Researcher: The target is indolepyruvate oxidoreductase subunit beta: MKKPKEFNIVAIGTGGQGILTLTFIIAEAALRQGYDVKTSELHGLAQRGGSVSCHIRFGKKIYSPIVRESEANLIIALEPLEALRACYYGSKENGTVILFNTFPIVPLSVSILKESYPSLEKIENVLKEFSLKVIPINATEIAKKELGKGVFANVFMLGYAFGLNLIPIEKKNLEEGIKEVVKEKYLESNLRAFELGVEKAKS

The starting binder is a nanobody, numbered sequentially along its chain: QVQLQESGGGLVEAGGSLRLSCLGSGLVSRITEMGWFRQAPGKEREFVASILFLLDIPNYADSVKGRFTISRDNAKNTVYLQMSSLKPEDTAVYYCAGLLRRGEIVWGQGTQVTVSS

Predicted complex (target, then binder):
């Protein structure tokens, strides 16, 4: 595992998907690995249902909490449409990987009209213009099936990213990050979600 | 150095229609999403509608669904809000907003919409 001078992650989704929890886990894990770490939280214009993006930067020395345009190494999107809001932080030239959960959360306003939510194919085609690689996974469906609840999709995605060698943080430190951030009541389920993601990346 | 200018406001009877326009100027290539907010006297500014520039994906507040349509003309750097079936409750100052790639929000100066009964 290479130790980069700087690694930039944008995590994005809607409220209730645990984007902040995911961000705090990664930040804690990076700190334990000896990196300097900065994070920031950004919200979208609509704020309904609420678009949430978090920037996580870690490395030898980090001067700003915000990922610069085109400079994300990894974009983790927990909702397919929300991935479009983050894609300007990626670029094919800089080797950005976009890992996105294919399970849509259609807002009530869009679900009434339905015709306004783009197909996964259209979304993926746009994402390819901003990345070297686009990796779809239905994390919500897998989490529902294997763990009983889709809410664990965020930590599953982290395990999947680790198992695909997309995040330069040791497994032990990611697990300790989960233990530090997640409430004791939910700890066992989140550690299982993480390991399920790691296992799924190997199959 | 993005500037937004609204137009198209005015007085209209209930059940009528208006089209608001928002013209972007300056570094408009930095805009990723544009939308409309409104503020009635004594109330907080509330979201009305937005359009995400990648794939032109609209989003609407519940109170305006089915009555308002947001669209854009990329060649003119203009976003439109077509308002129909207007109600007195739609009376407000309507503000155009633009979301920049780095998360900054730019606001226009507002245009008055008054719906009489």

Modeller: All the structures and binding outcomes here are computed predictions, with no measurements behind them.

Researcher: If I57P were adopted in the binder's CDR2, would it be worth keeping?

Modeller: No, predicted binding declines sharply. I57 rests against the target's L81 and P118, and with proline the binder cannot be placed reliably. Proline may remove that packing or distort the loop.

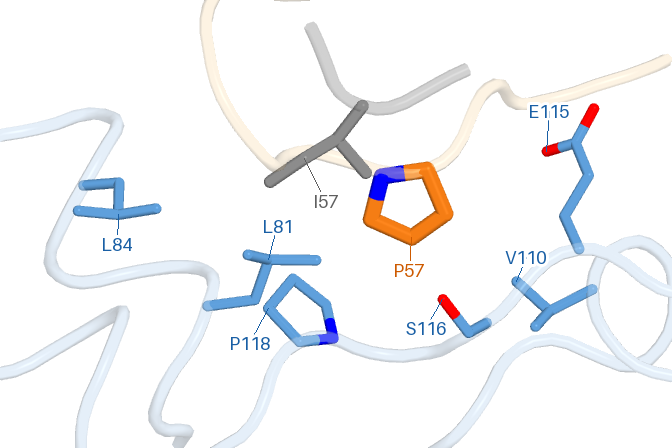
I57P near target L81, L84 and P118, with the old side chain gray, the new one orange and target residues blue. Here and below, any dashes link polar atoms that lie close in one sampled model; some don't hold up in repeat predictions, and the text doesn't count them.

Researcher: What verdict would you give E33Q with I57L?

Modeller: Unfavourable; predicted binding goes far down. E33 in CDR1 touches target L45 and forms a salt bridge with R85, which neutral glutamine cannot do. Leucine reshapes the side chain facing target L81 and P118. No dependable complex emerges, and either mutation could be responsible.

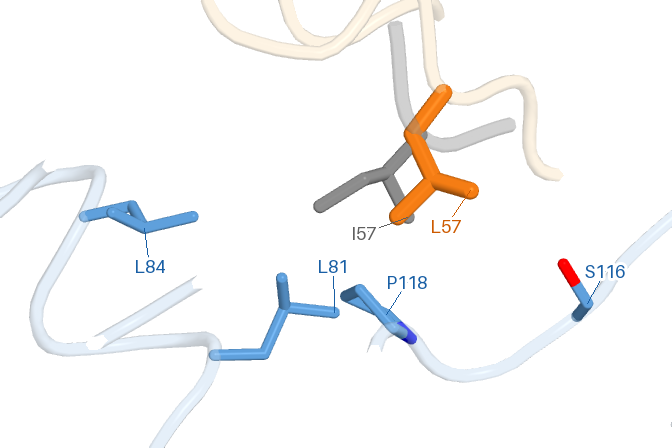
I57L beside target L81, L84, S116 and P118.

Researcher: Is binding better after L55G and G103F, or not?

Modeller: It's predicted to be much worse. L55 in CDR2 covers target L84, P118, K122 and V126, and glycine has no side chain to take its place. Phenylalanine adds bulk in CDR3, where G103 only grazed target Y89. The variant's placement is too uncertain to read new contacts.

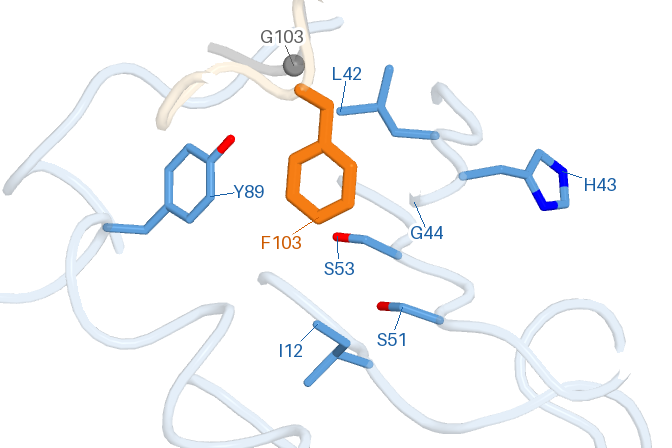
G103F with target I12, L42, H43 and Y89.

Researcher: Is the L54M, R102L variant predicted to bind more strongly?

Modeller: No, it appears comparable, so the starting design remains the current lead. In CDR2, M54 keeps leucine's contacts with target L84, Y88 and V126 and reaches F130, but binder L52 loses target L84. In CDR3, L102 removes a positive charge near target R68 and makes only faint contacts.

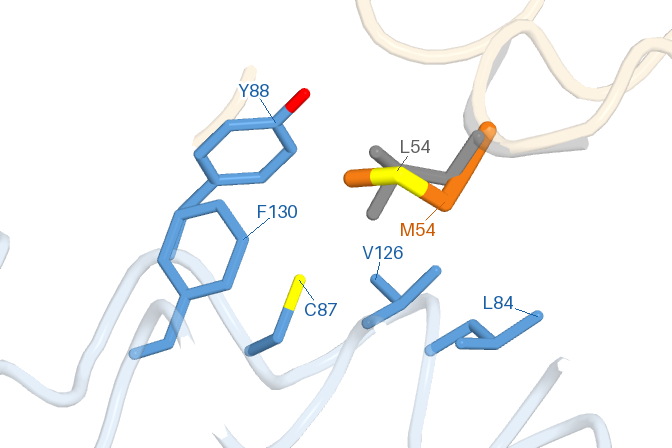
L54M among target L84, Y88, V126 and F130.

Researcher: Does I57V with R102F reduce the binder's affinity?

Modeller: No, predicted affinity stays about as it is, and neither is kept. The smaller valine still meets target L81 and P118, while F102 trades like-charge proximity for packing against target R68 and E69. Binder L55 also picks up target I123, without a net benefit.

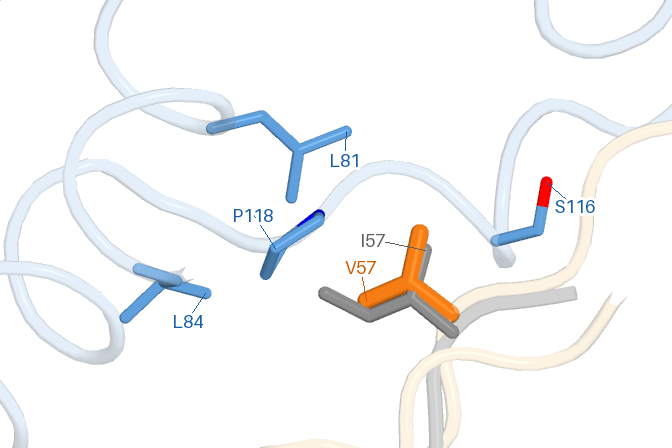
I57V beside target L81, L84 and P118.

Researcher: Would L55T with G103Q be worth keeping?

Modeller: No, modelled binding declines steeply, leaving no trustworthy arrangement of the pair. Threonine is shorter and more polar than leucine, so it may cover the target patch around P118 and V126 poorly. But glutamine also replaces the glycine near target Y89, and their effects can't be separated.

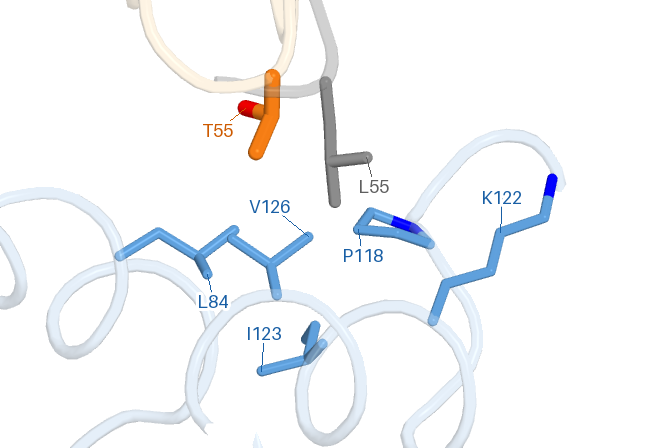
L55T with target L84, P118, K122 and V126.

Researcher: What is your verdict on E33F with M34L, both in CDR1?

Modeller: Unfavourable; computed binding falls a long way, and the binder's position is unresolved. Phenylalanine cannot replace E33's salt bridge to target R85, whereas M34 only brushed target L45. Both variants lacking E33 fare badly, suggesting that its charge matters, though each has a second mutation.

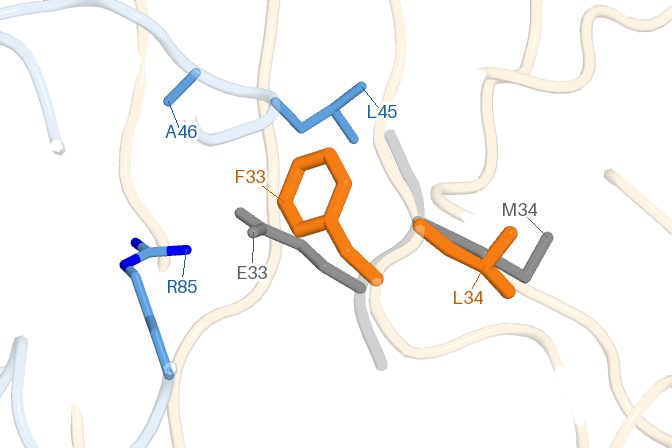
E33F and M34L laid onto the earlier design's pose, near target L45, A46 and R85.

Researcher: Is binding better after R102N alone?

Modeller: Better, yes, by prediction, and this becomes the current lead. Arginine sat near the target's similarly charged R68; neutral asparagine just skims target Y89. Relief of repulsion may contribute, but leucine and phenylalanine removed the charge too, without a gain. Either a small polar residue suits this spot better, or their partner mutations hid a benefit.

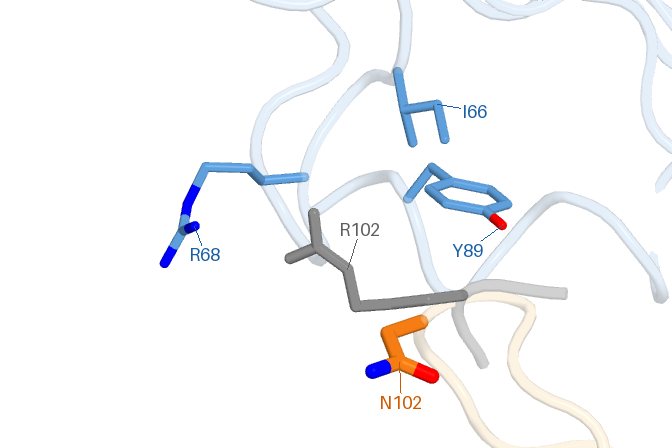
R102N near target I66, R68 and Y89.

Researcher: Is the current lead predicted to bind more strongly with G103F added?

Modeller: No, it appears comparable, so glycine stays for this round. Where G103 scarcely reached target Y89, the ring lies against target L42, H43, G44, S53, R85 and Y89. Meanwhile binder R101 loses its packing against target E69. A broader contact surface need not mean stronger predicted binding.

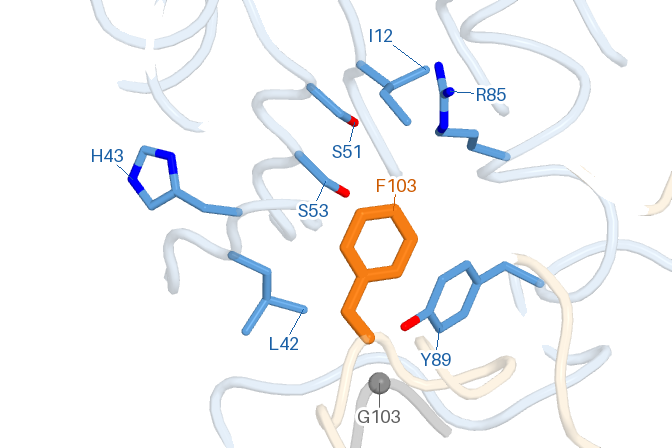
G103F among target L42, H43, S53, R85 and Y89.

Researcher: Does L52Q in CDR2 reduce affinity?

Modeller: Yes, it greatly reduces predicted affinity. Leucine nestles against L84 and R85 on a target helix, while glutamine hardly engages them. New contacts from binder S50 to target L45 and binder L54 to target F130 don't compensate. This single mutation suggests that position 52 needs close hydrophobic packing.

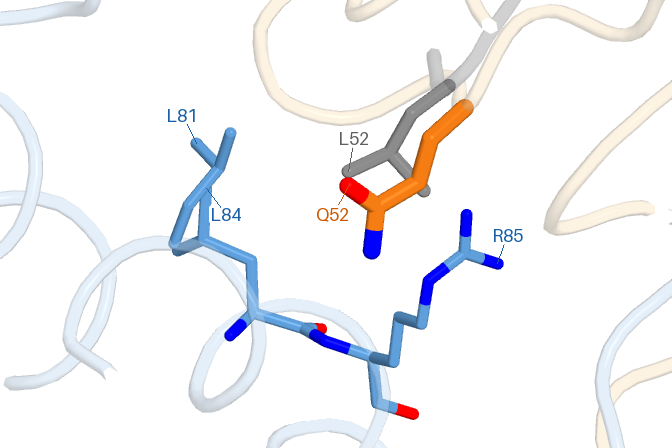
L52Q facing target L81, L84 and R85.

Researcher: If R30K and L55I were adopted, would they be worth keeping?

Modeller: No, predicted binding declines. In the current lead, R30 of CDR1 forms a salt bridge with target E69; lysine keeps the charge but finds no lasting partner. I55 holds target L84 and P118 but lets go of K122 and V126. Binder L52 and L54 also lose target L84 and Y88, respectively. Both conservative swaps shed contacts, so either may matter.

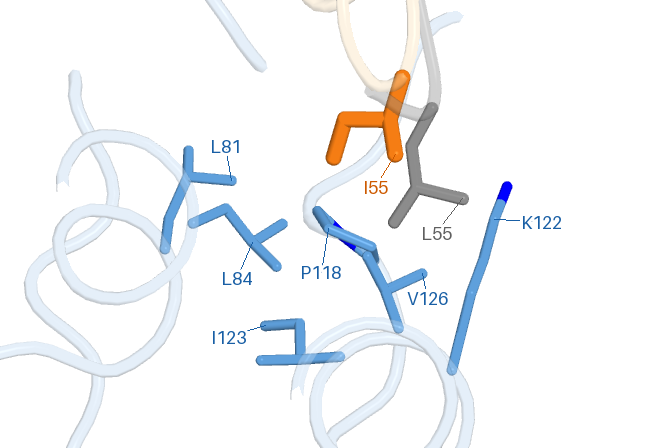
L55I with target L84, P118, K122 and V126.

Researcher: What verdict would you give L55W with P58Y?

Modeller: Unfavourable; expected binding drops heavily. Both put large rings into CDR2, where L55 fits between target L84, P118, K122 and V126, and P58 touches target E115. Crowding is plausible, but there is no reliable complex to confirm it.

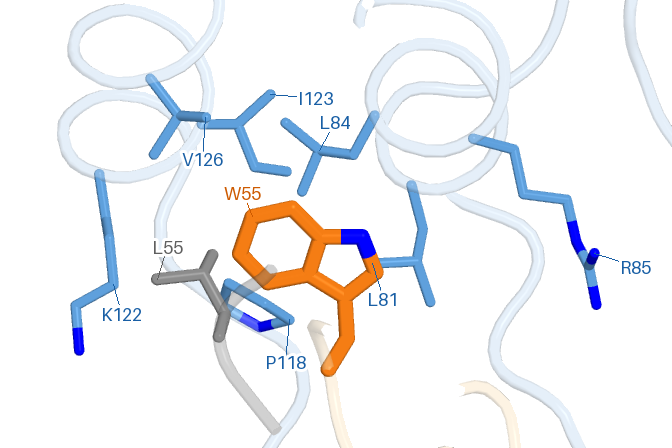
L55W among target L84, P118, K122, I123 and V126.

Researcher: Is binding better after T32I and G103F together, or not?

Modeller: Better, the predictions say, and both join the current lead. In CDR1, I32 keeps threonine's contact with target Y88 and adds R85. F103 replaces glycine's glancing contact with packing against target I12, L42, H43, G44, S53 and R85. The binder also gains contacts to target A46 and Q47, including a hydrogen bond from its N59, while losing some packing at target L45, E69 and L84. Since G103F alone was neutral, T32I seems necessary, either by itself or in concert with the ring.

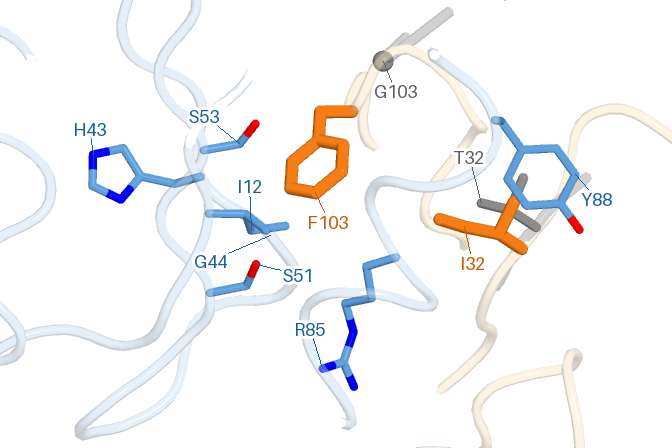
G103F and T32I with target I12, H43, G44, R85 and Y88.

Researcher: Is the L99T, R101S variant predicted to bind more strongly?

Modeller: No, it is predicted to bind far more weakly. In CDR3, threonine gives up most of L99's contact with target G44 and L45. Serine preserves R101's contacts with target Y88 and Y89, but the salt bridge to E69 becomes a hydrogen bond. Either loss could matter, and binder F103 reaching target Y89 doesn't rescue the variant.

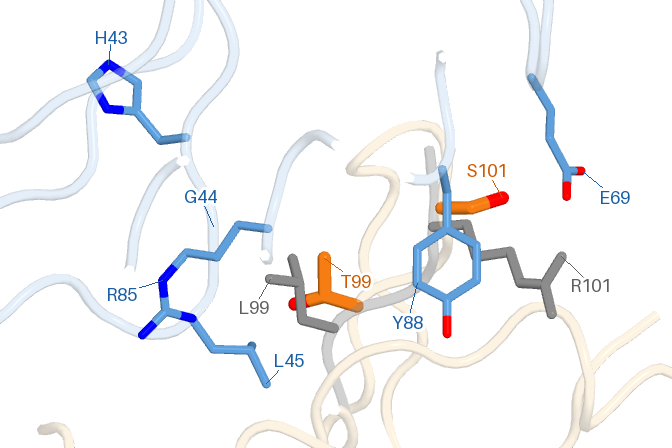
R101S and L99T near target G44, L45, E69 and Y88.

Researcher: Does M34T with P58T reduce affinity?

Modeller: No, it raises predicted affinity, and both are carried forward. Binder position 34 brushes target L45 before and after. P58 lay against target S116, whereas T58 has no stable contact, and binder F103 gains target S51. These contacts don't clearly explain the gain or assign it to either mutation.

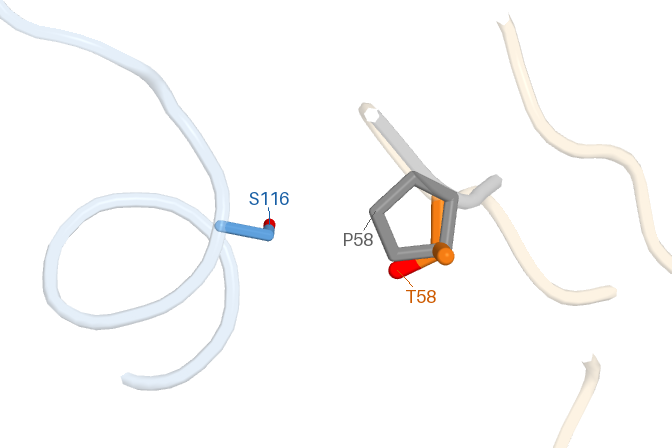
P58T near target S116.

Researcher: Would L52T be worth keeping?

Modeller: No, predicted binding declines severely. Threonine loses leucine's contact with target L84 and only just reaches R85. Binder I32, L54 and F103 also lose target R85, L84 and S51, respectively. As with glutamine, a polar side chain seems unable to supply the packing needed here.

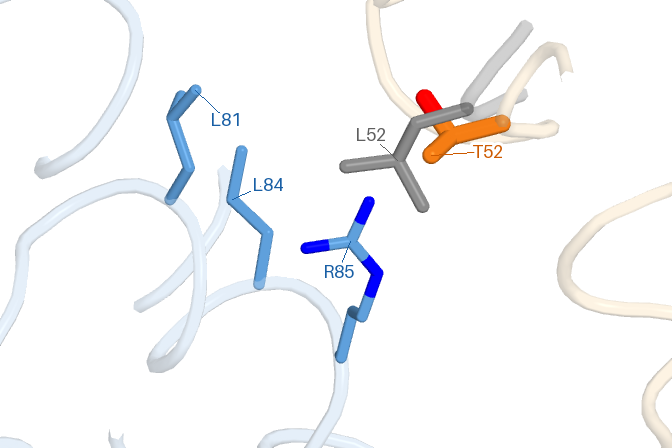
L52T facing target L81, L84 and R85.

Researcher: Which design comes out best overall?

Modeller: The one carrying T32I, M34T, P58T, R102N and G103F. It is predicted to bind far better than the start, with a confidently modelled interface: QVQLQESGGGLVEAGGSLRLSCLGSGLVSRIIETGWFRQAPGKEREFVASILFLLDITNYADSVKGRFTISRDNAKNTVYLQMSSLKPEDTAVYYCAGLLRNFEIVWGQGTQVTVSS

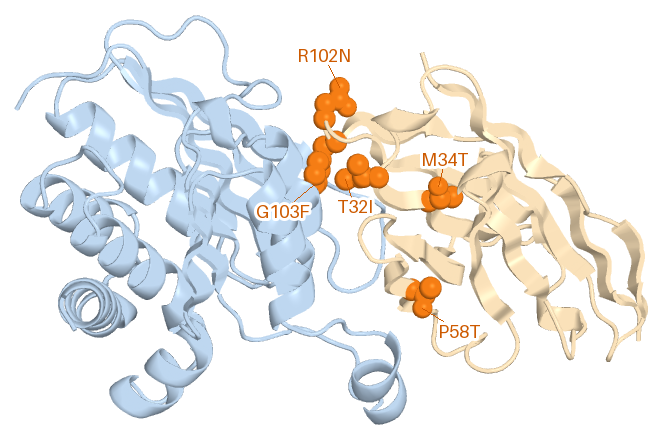
The whole final complex, with the target pale blue, the binder pale orange and side chains that differ from the start as orange spheres.

Researcher: What does this target want from a binder?

Modeller: The predictions favour hydrophobic CDR2 side chains, L52, L54, L55 and I57, against the target surface formed by L81, L84, Y88, P118 and V126. The binder's F37, L99 and I105 gather around target L45. Complementary charges accompany this packing: binder E33 pairs with target R85, binder R30 and R101 with target E69, and binder D62 with target R48. The predictions also favour small, neutral asparagine at binder position 102, I32 together with F103, and the threonine pair at 34 and 58.

The clearest things to avoid in the binder are polar replacements for L52 and proline at 57. Replacing L55, removing E33's charge, or shortening L99 and R101 also looks unfavourable, though that evidence comes only from paired mutations.